Side-chain swaps in a minibinder against a Siminovitchia YdbC family protein

The starting design is a 69-residue minibinder that pairs a short strand with a strand of its target, a YdbC family protein from Siminovitchia, and lays its helices across the adjoining hydrophobic surface. All structures and binding effects here are computed, not measured.

Target: MSENKNDAVTIIKHIAVLREGKNGWTQELNIVSWYGKEAKYDIRWWSKDKLDSGKGITLRHDEMLVLKNAIIDLPEHFQTMA

Starting binder: SSADFDLSELVERLSEKLGGEVSPYHQAFLVLMAVRDGDGEITPEEIVELAASMSDEELRREIEELLRS

The predicted pose of the binder on its target:
């Protein structure tokens, strides 16, 4: 967990890298705390050294569950997948 | 602000525009559009407006496309 320059964001847990971008930037799914507040899911771009963060979206845990369930319903559209 | 999107805020705006509930497919679309906008060119208002204009069938198709790449 890196200490950021203003404590605006703290990565509590890294879950996954979703995409790789230019110059070592990665789009990641993490659990983060903004301004010391209760941790939330967060999907956003991060610099290679994790000192800079880019654009992203924050979700409550219940919102992530809704997202998960909505996406799981899509397997009927991907029936050829193993 | 330094935090770009907050799904709760997008859902609230979308609910107001629809005059009712926001479906799970609307919520998934909002998230995926925000995730795919690496350049930061799309605004919360634009994402909400686009989501509000779509039928469930259109939302499912767009979600599938966004998940593919």
């Amino acid at each position: 967990m890196s200490e950021n320059k203003n404590d605006a964001v703290t990565i509590i847990k890294h879950i996954a890298v979703l995409r790789e971008g230019k110059n070592g930037w990665t789009q990641e799914l993490n659990i983060v705390s903004w301004y010391g507040k209760e941790a939330k899911y967060d999907i956003r771009w991060w610099s290679k050294d994790k000192l800079d963060s880019g654009k992203g979206i924050t979700l409550r845990h219940d919102e992530m569950l809704v997202l998960k369930n909505a996406i799981i319903d899509l397997p009927e559209h991907f029936q050829t997948m193993a | 602000s330094s935090a770009d999107f907050d799904l709760s805020e997008l859902v609230e705006r979308l609910s107001e525009k629809l005059g009712g509930e926001v479906s799970p497919y609307h919520q998934a679309f909002l998230v995926l559009m925000a995730v795919r906008d690496g350049d930061g060119e799309i605004t919360p208002e634009e994402i909400v407006e686009l989501a509000a204009s779509m039928s469930d069938e259109e939302l499912r198709r767009e979600i599938e496309e966004l998940l593919r790449s």

Binder Phe5 and Leu7 form backbone hydrogen bonds along the target strand from Gly56 to Thr58. The binder's second helix covers target Ile43, Ile57, Leu59, Val66 and Leu67, and its fourth reaches target Leu74. Each trial modifies, and is compared with, the best design so far, called the template.

Trial 1 makes L7Y and L30I, and the predicted outcome for engagement of the target is a loss. In the binder's first helix, Tyr7 still lies against target Ile57, Leu59 and Glu63 but loses the backbone bond to Thr58, as does binder Phe5. The larger ring may pry the strands apart. Binder position 30 makes little contact either way.

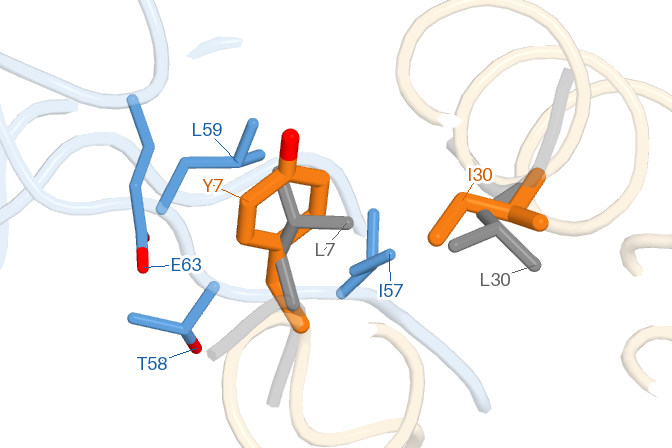
L7Y and L30I near target Ile57, Thr58, Leu59 and Glu63, with old side chains gray, new ones orange and target residues blue. In every panel, a dashed line is a polar contact in that particular model; the text counts only contacts that most of the models share.

Trial 2 pairs I63H with E64N, a predicted loser for binding. In the binder's fourth helix, His63 sits more firmly on target Leu74 than isoleucine does, while Asn64 gives up glutamate's contact there and only grazes target Pro75. Polar side chains are probably poor partners for this nonpolar loop.

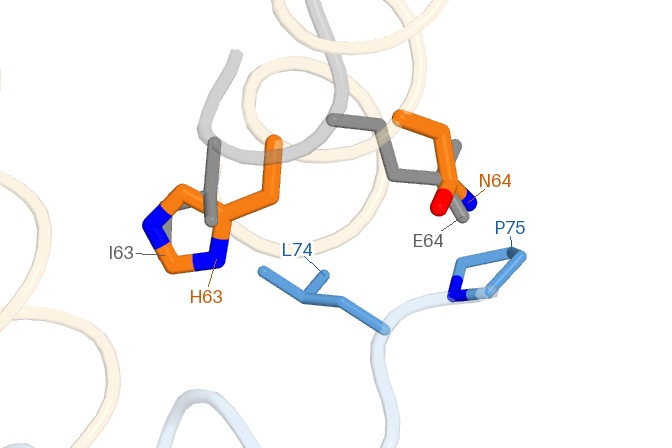
I63H and E64N near target Leu74 and Pro75, with the old binder laid onto the new pose.

In trial 3, F5E and L7D are predicted to make binding far weaker. No reliable bound arrangement emerges, so the new contacts are unknown. The original side chains both cover target Ile57, and burying carboxylates against such a surface would plausibly be costly.

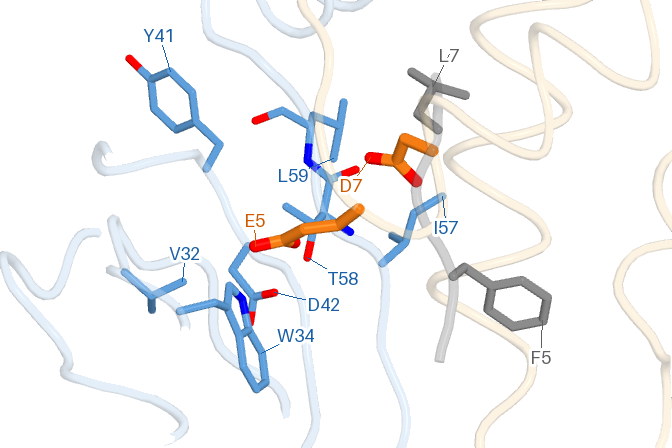
F5E and L7D laid onto the earlier design's pose, near target Trp34, Asp42, Ile57 and Leu59.

Trial 4 makes S8N and L30F, and the computed outcome is a loss of engagement. Binder Ser8, in the first helix, hydrogen bonds to target Arg60 and Glu63. Asparagine keeps the Arg60 bond but holds Glu63 only through a backbone bond, suggesting that serine's short hydroxyl fits better. Binder Phe30, like leucine, only brushes target Ile57.

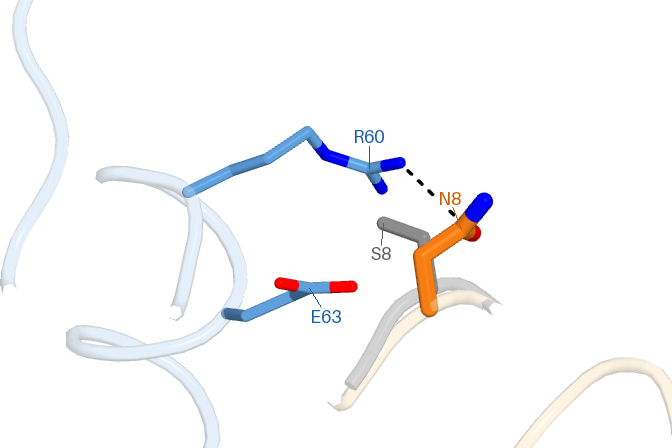
S8N beside target Arg60 and Glu63.

Trial 5 combines S8Q and R36W, a loser for binding as modelled. Binder Gln8 drops the same side-chain bond to target Glu63 as asparagine. In the second helix, binder Trp36 stays against target Arg19 and removes a pairing of like charges, but any benefit fails to offset the costs.

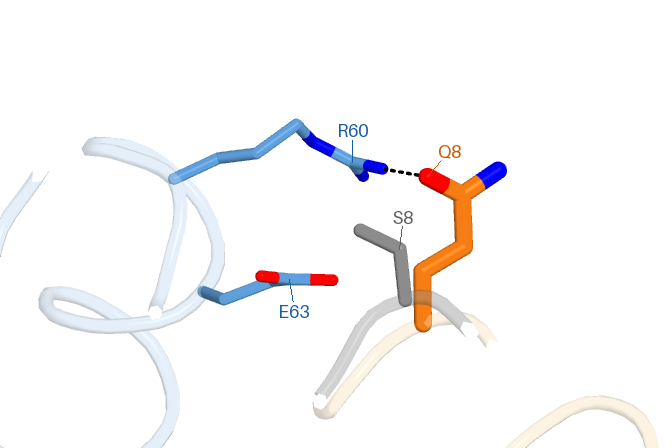
S8Q beside target Arg60 and Glu63.

In trial 6, S8A and L10Q are expected to weaken binding. Lacking a hydroxyl, binder Ala8 loses the bonds to target Arg60 and Glu63, and binder Gln10 loses leucine's faint contact with target Ile57. The backbone bond from binder Phe5 to target Thr58 also goes, so these first-helix changes may loosen the neighbouring strand.

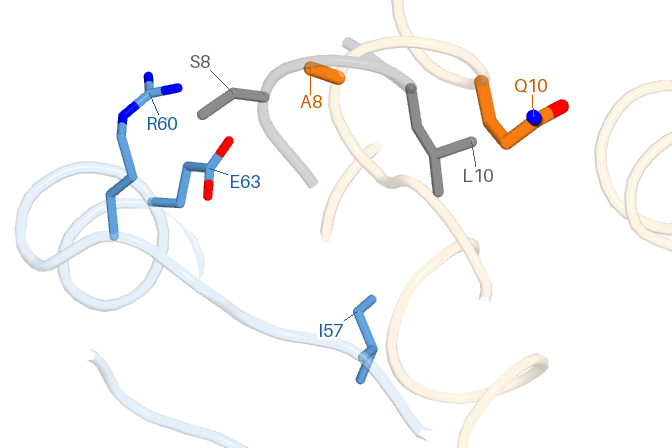
S8A and L10Q near target Ile57, Arg60 and Glu63.

Trial 7 makes D4H and R60K, and the predicted outcome is improved engagement. On the binder strand, His4 replaces aspartate's salt bridge to target Arg44 with a hydrogen bond and rests against target Trp34, a dual role suited to a polar ring. Binder Ala3 gains a backbone bond to target Gly56, though binder Ser8 loses its side-chain bonds. Binder position 60 has no consistent contact before or after, making His4 the likelier cause. Both swaps enter the template.

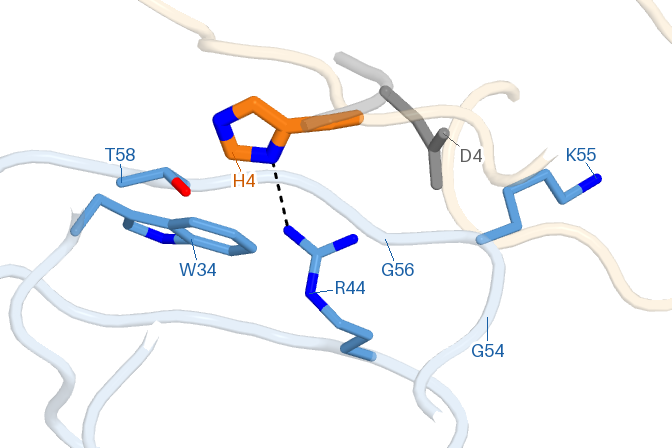
D4H among target Trp34, Arg44, Gly56 and Thr58.

Trial 8 pairs V31L with R36K, a heavy loser for predicted binding. Binder Val31 rests on target Ile57 and Leu59, and leucine reaches target Leu67 as well. Binder Lys36 loses arginine's backbone bond to target Lys55 and skims Arg19. Leucine may crowd the second helix, but the contacts do not explain so large a drop.

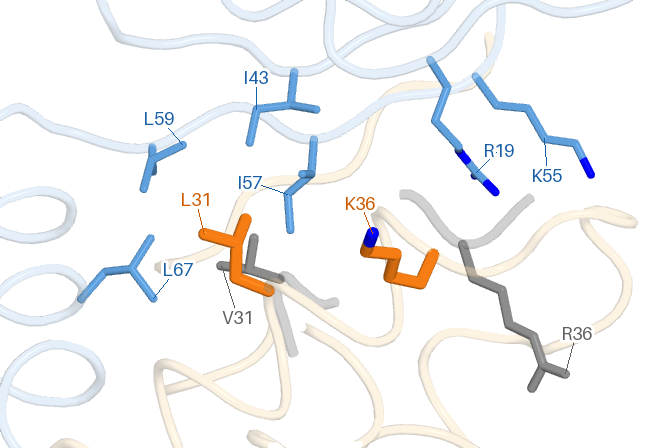
V31L and R36K near target Arg19, Lys55, Ile57, Leu59 and Leu67.

In trial 9, I63M and E64V are predicted to make binding stronger. The template's residues here only graze target Leu74, whereas both replacements settle against it and binder Val64 also meets target Phe78. Nonpolar side chains appear to seat the fourth helix on this patch. Binder Tyr25 also gains a hydrogen bond to target Asp73. Both swaps are carried forward.

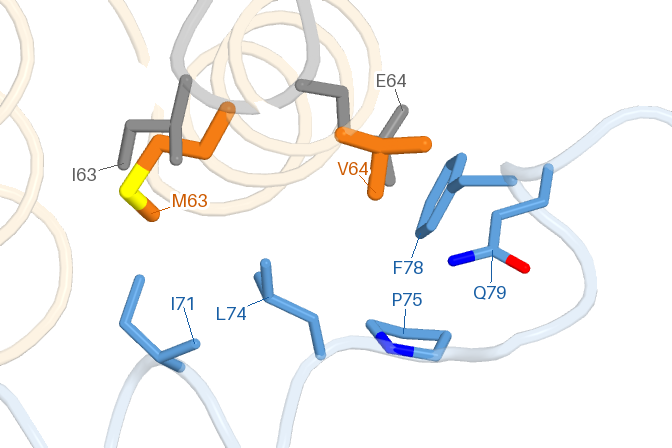
I63M and E64V near target Ile71, Leu74, Pro75 and Phe78.

Trial 10 makes F5E and Y25F, with essentially no change in computed engagement, and the template stays. Binder Glu5 loses phenylalanine's packing and backbone bonds along the target strand. Binder Phe25 stays on target Ala70 but lacks the hydroxyl that bonds to Asp73. A new contact between binder Leu32 and target Ile71 may compensate. This tolerance points to L7D as the main problem in trial 3, although the template differs.

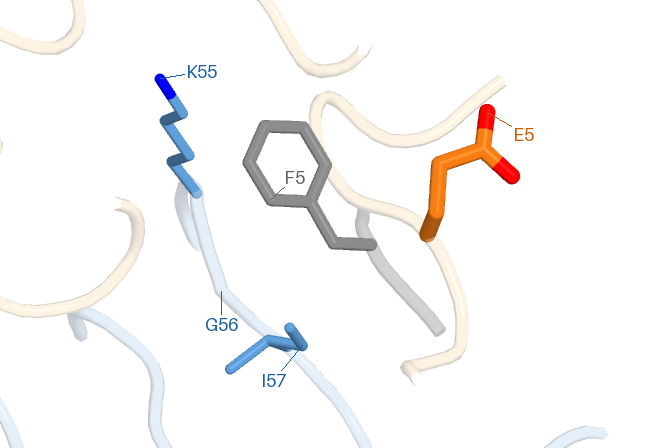
F5E beside target Lys55, Gly56 and Ile57.

Trial 11 combines D6N and V64T, a predicted loser for binding. On the binder strand, neutral Asn6 forfeits a salt bridge to target Lys40. Binder Thr64 leaves target Phe78 and only brushes Leu74 and Pro75. Threonine resembles valine in shape, so its hydroxyl probably explains the poorer packing.

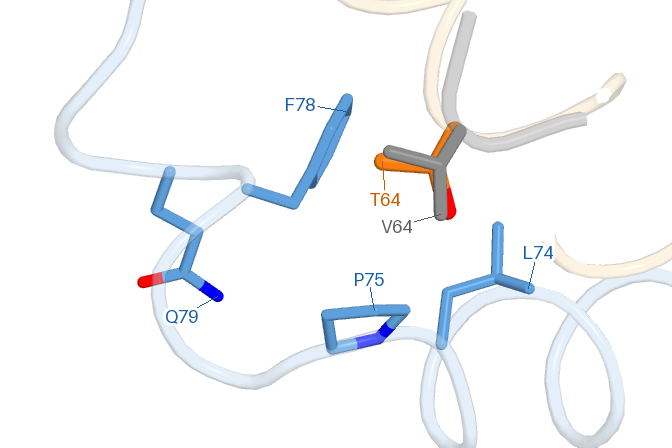
V64T near target Leu74, Pro75 and Phe78.

In trial 12, D6S and V35I leave predicted binding about the same, and neither is kept. Binder Ile35 preserves valine's contact with target Ile43 and its backbone bond to target Gln27. Binder Ser6 loses the salt bridge to target Lys40, suggesting that this bridge is dispensable and that V64T matters more in trial 11.

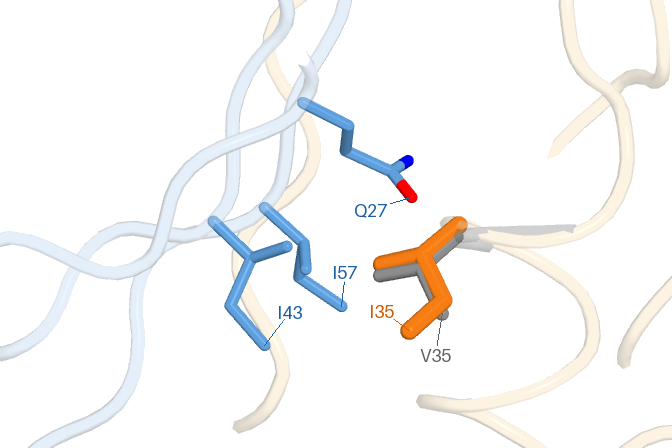
V35I near target Gln27, Ile43 and Ile57.

Trial 13 makes A3E and I42L, and the modelled outcome is no appreciable change, so the template stands. Both lie in binder loops. Position 3 bonds to target Arg44 and Gly56 through its backbone, which glutamate supplies equally well, and position 42 remains at the fringe of target Lys55.

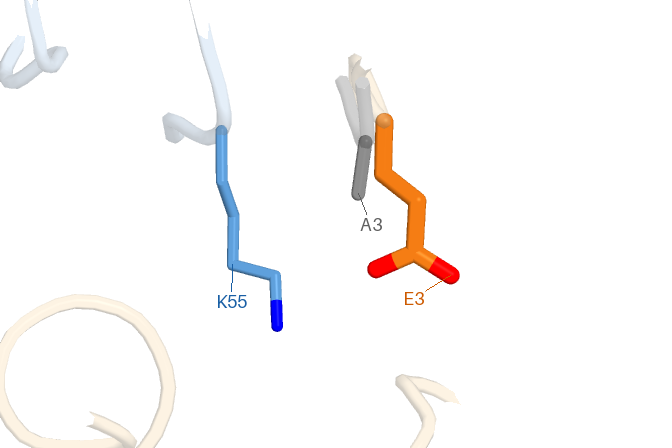
A3E beside target Lys55.

Trial 14 pairs A3G with Q27F, a heavy loser for computed binding. Binder Gly3 keeps its backbone bonds, and binder Phe27 adds target Glu63 to the existing contact with Val66. However, binder Val31 leaves target Leu59 and binder Leu67 leaves target Ile71. The bulky ring may wedge the helices away, and glycine's flexibility could add a cost.

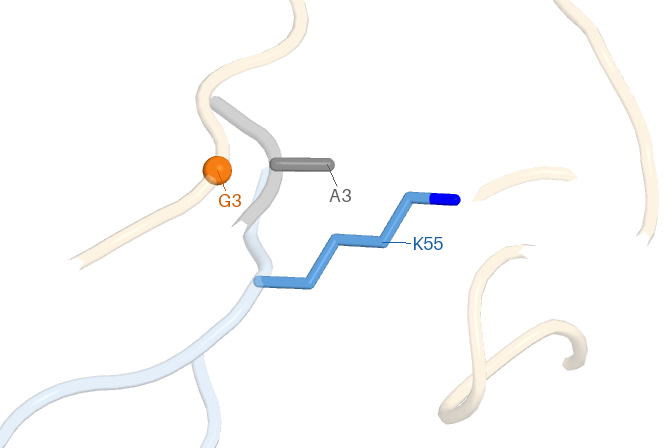
A3G beside target Lys55.

In trial 15, D37L and K60E are predicted to weaken binding. Binder loop position 37 has no lasting contact in either form, and binder position 60, now against target Leu74, stays there despite the charge reversal. Binder Gly38 and Gly40 gain backbone bonds to target Lys55, while binder Ala3 loses its bond to target Gly56 and binder Leu67 leaves target Ile71. These shifts give no clear cause.

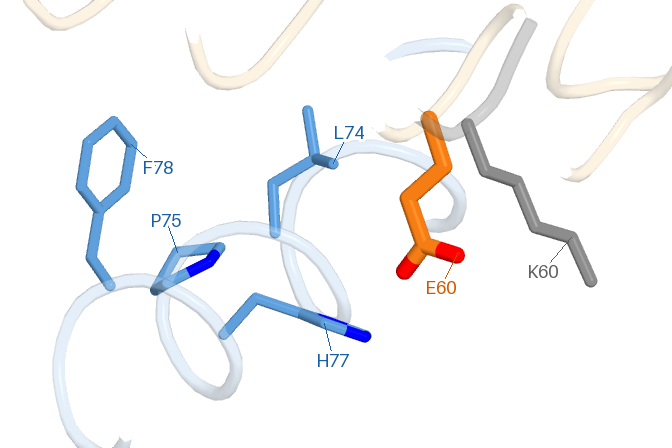
K60E near target Leu74, Pro75, His77 and Phe78.

Trial 16 makes F5Q and V64L, with little change in predicted engagement, and neither is adopted. Binder Gln5 keeps the backbone bond to target Thr58 but loses the one to Gly56, along with the ring's packing. Binder Leu64 covers target Leu74 and Phe78 as valine does, suggesting that nonpolar character matters more there than exact shape.

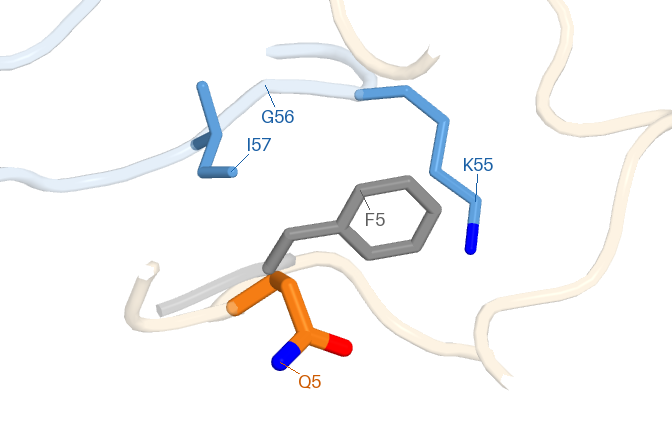
F5Q beside target Lys55, Gly56 and Ile57.

Trial 17 combines V31S and V64T, an expected loser for binding. Binder Ser31 retains target Leu67 but no longer reaches Ile57 or Leu59, and binder Thr64 again withdraws from target Phe78 and loosens on Leu74. Each swap brings a hydroxyl to a hydrophobic surface, so both may contribute.

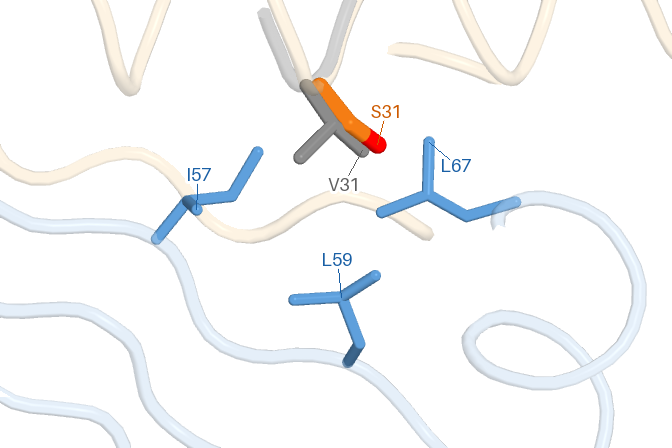
V31S near target Ile57, Leu59 and Leu67.

In trial 18, L7A and A34V are predicted to strengthen binding. Binder Ala7 gives up target Glu63 but keeps Ile57, Leu59 and the backbone bond to Thr58. The larger binder Val34 spreads from target Ile57 onto Gly56, and binder Ala28 now meets target Leu67. Trimming one side chain while enlarging another may seat the helices better, though neither swap is tested alone. Both join the template.

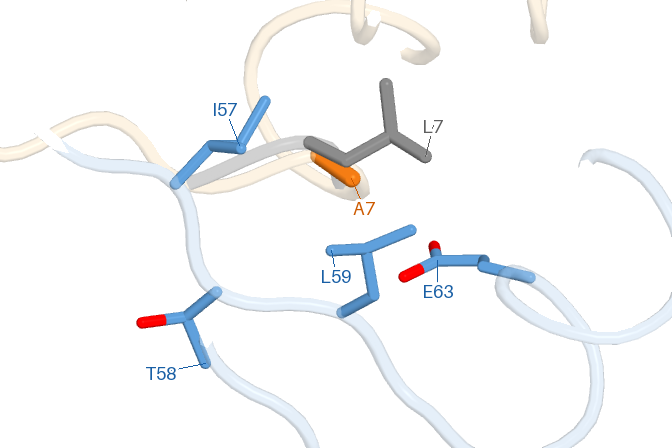
L7A near target Ile57, Thr58, Leu59 and Glu63.

Trial 19 makes R36L and K60Y, and the computed outcome is a loss of engagement. Binder Leu36 removes the like charge near target Arg19 but scarcely reaches it, and binder Tyr60 lies on target Leu74 as lysine does. Binder Tyr25 loses target Asp73 and binder Val31 loses target Leu67, hinting at a shifted second helix.

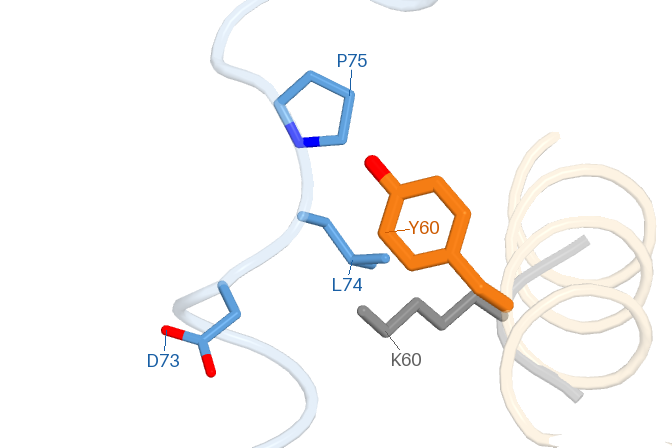
K60Y near target Asp73, Leu74 and Pro75.

The best design is that of trial 18, carrying D4H, L7A, A34V, R60K, I63M and E64V. It is predicted to bind far better than the starting design, with a confidently modelled interface.

Final binder: SSAHFDASELVERLSEKLGGEVSPYHQAFLVLMVVRDGDGEITPEEIVELAASMSDEELKREMVELLRS

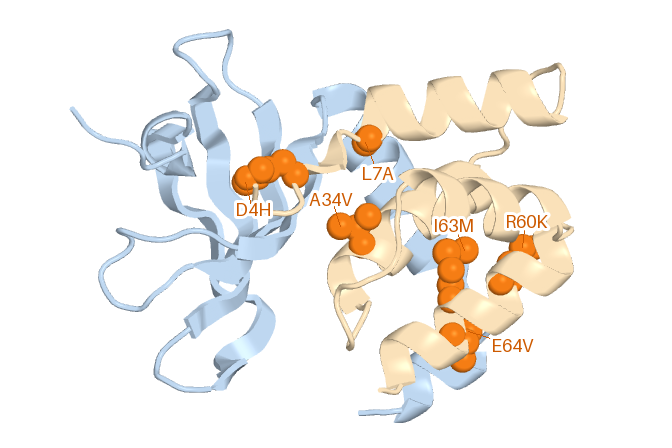
The final complex, with the target pale blue, the binder pale orange and side chains that differ from the start as orange spheres.

The predictions favor a binder that pairs its backbone with target Gly56 and Thr58. Along that stretch they favor histidine at binder position 4, against target Trp34 and Arg44, a small or medium aliphatic residue at 7, and serine at 8, facing target Arg60 and Glu63. Binder positions 5 and 6 appear more tolerant.

Over the hydrophobic surface, they favor valine at binder positions 31 and 34 around target Ile57, and valine or isoleucine at 35 against target Ile43. Target Leu74 and Phe78 are best served by methionine at binder position 63 with valine or leucine at 64.

On the binder, the predictions argue against an aromatic or acidic residue at 7, either leucine or serine at 31, a bulky ring at 27 and polar residues at 64. Every trial replacing binder Ser8 or Arg36 also fares worse, even though Arg36 lies near a like charge. Because all swaps come in pairs, these single-position preferences remain inferences.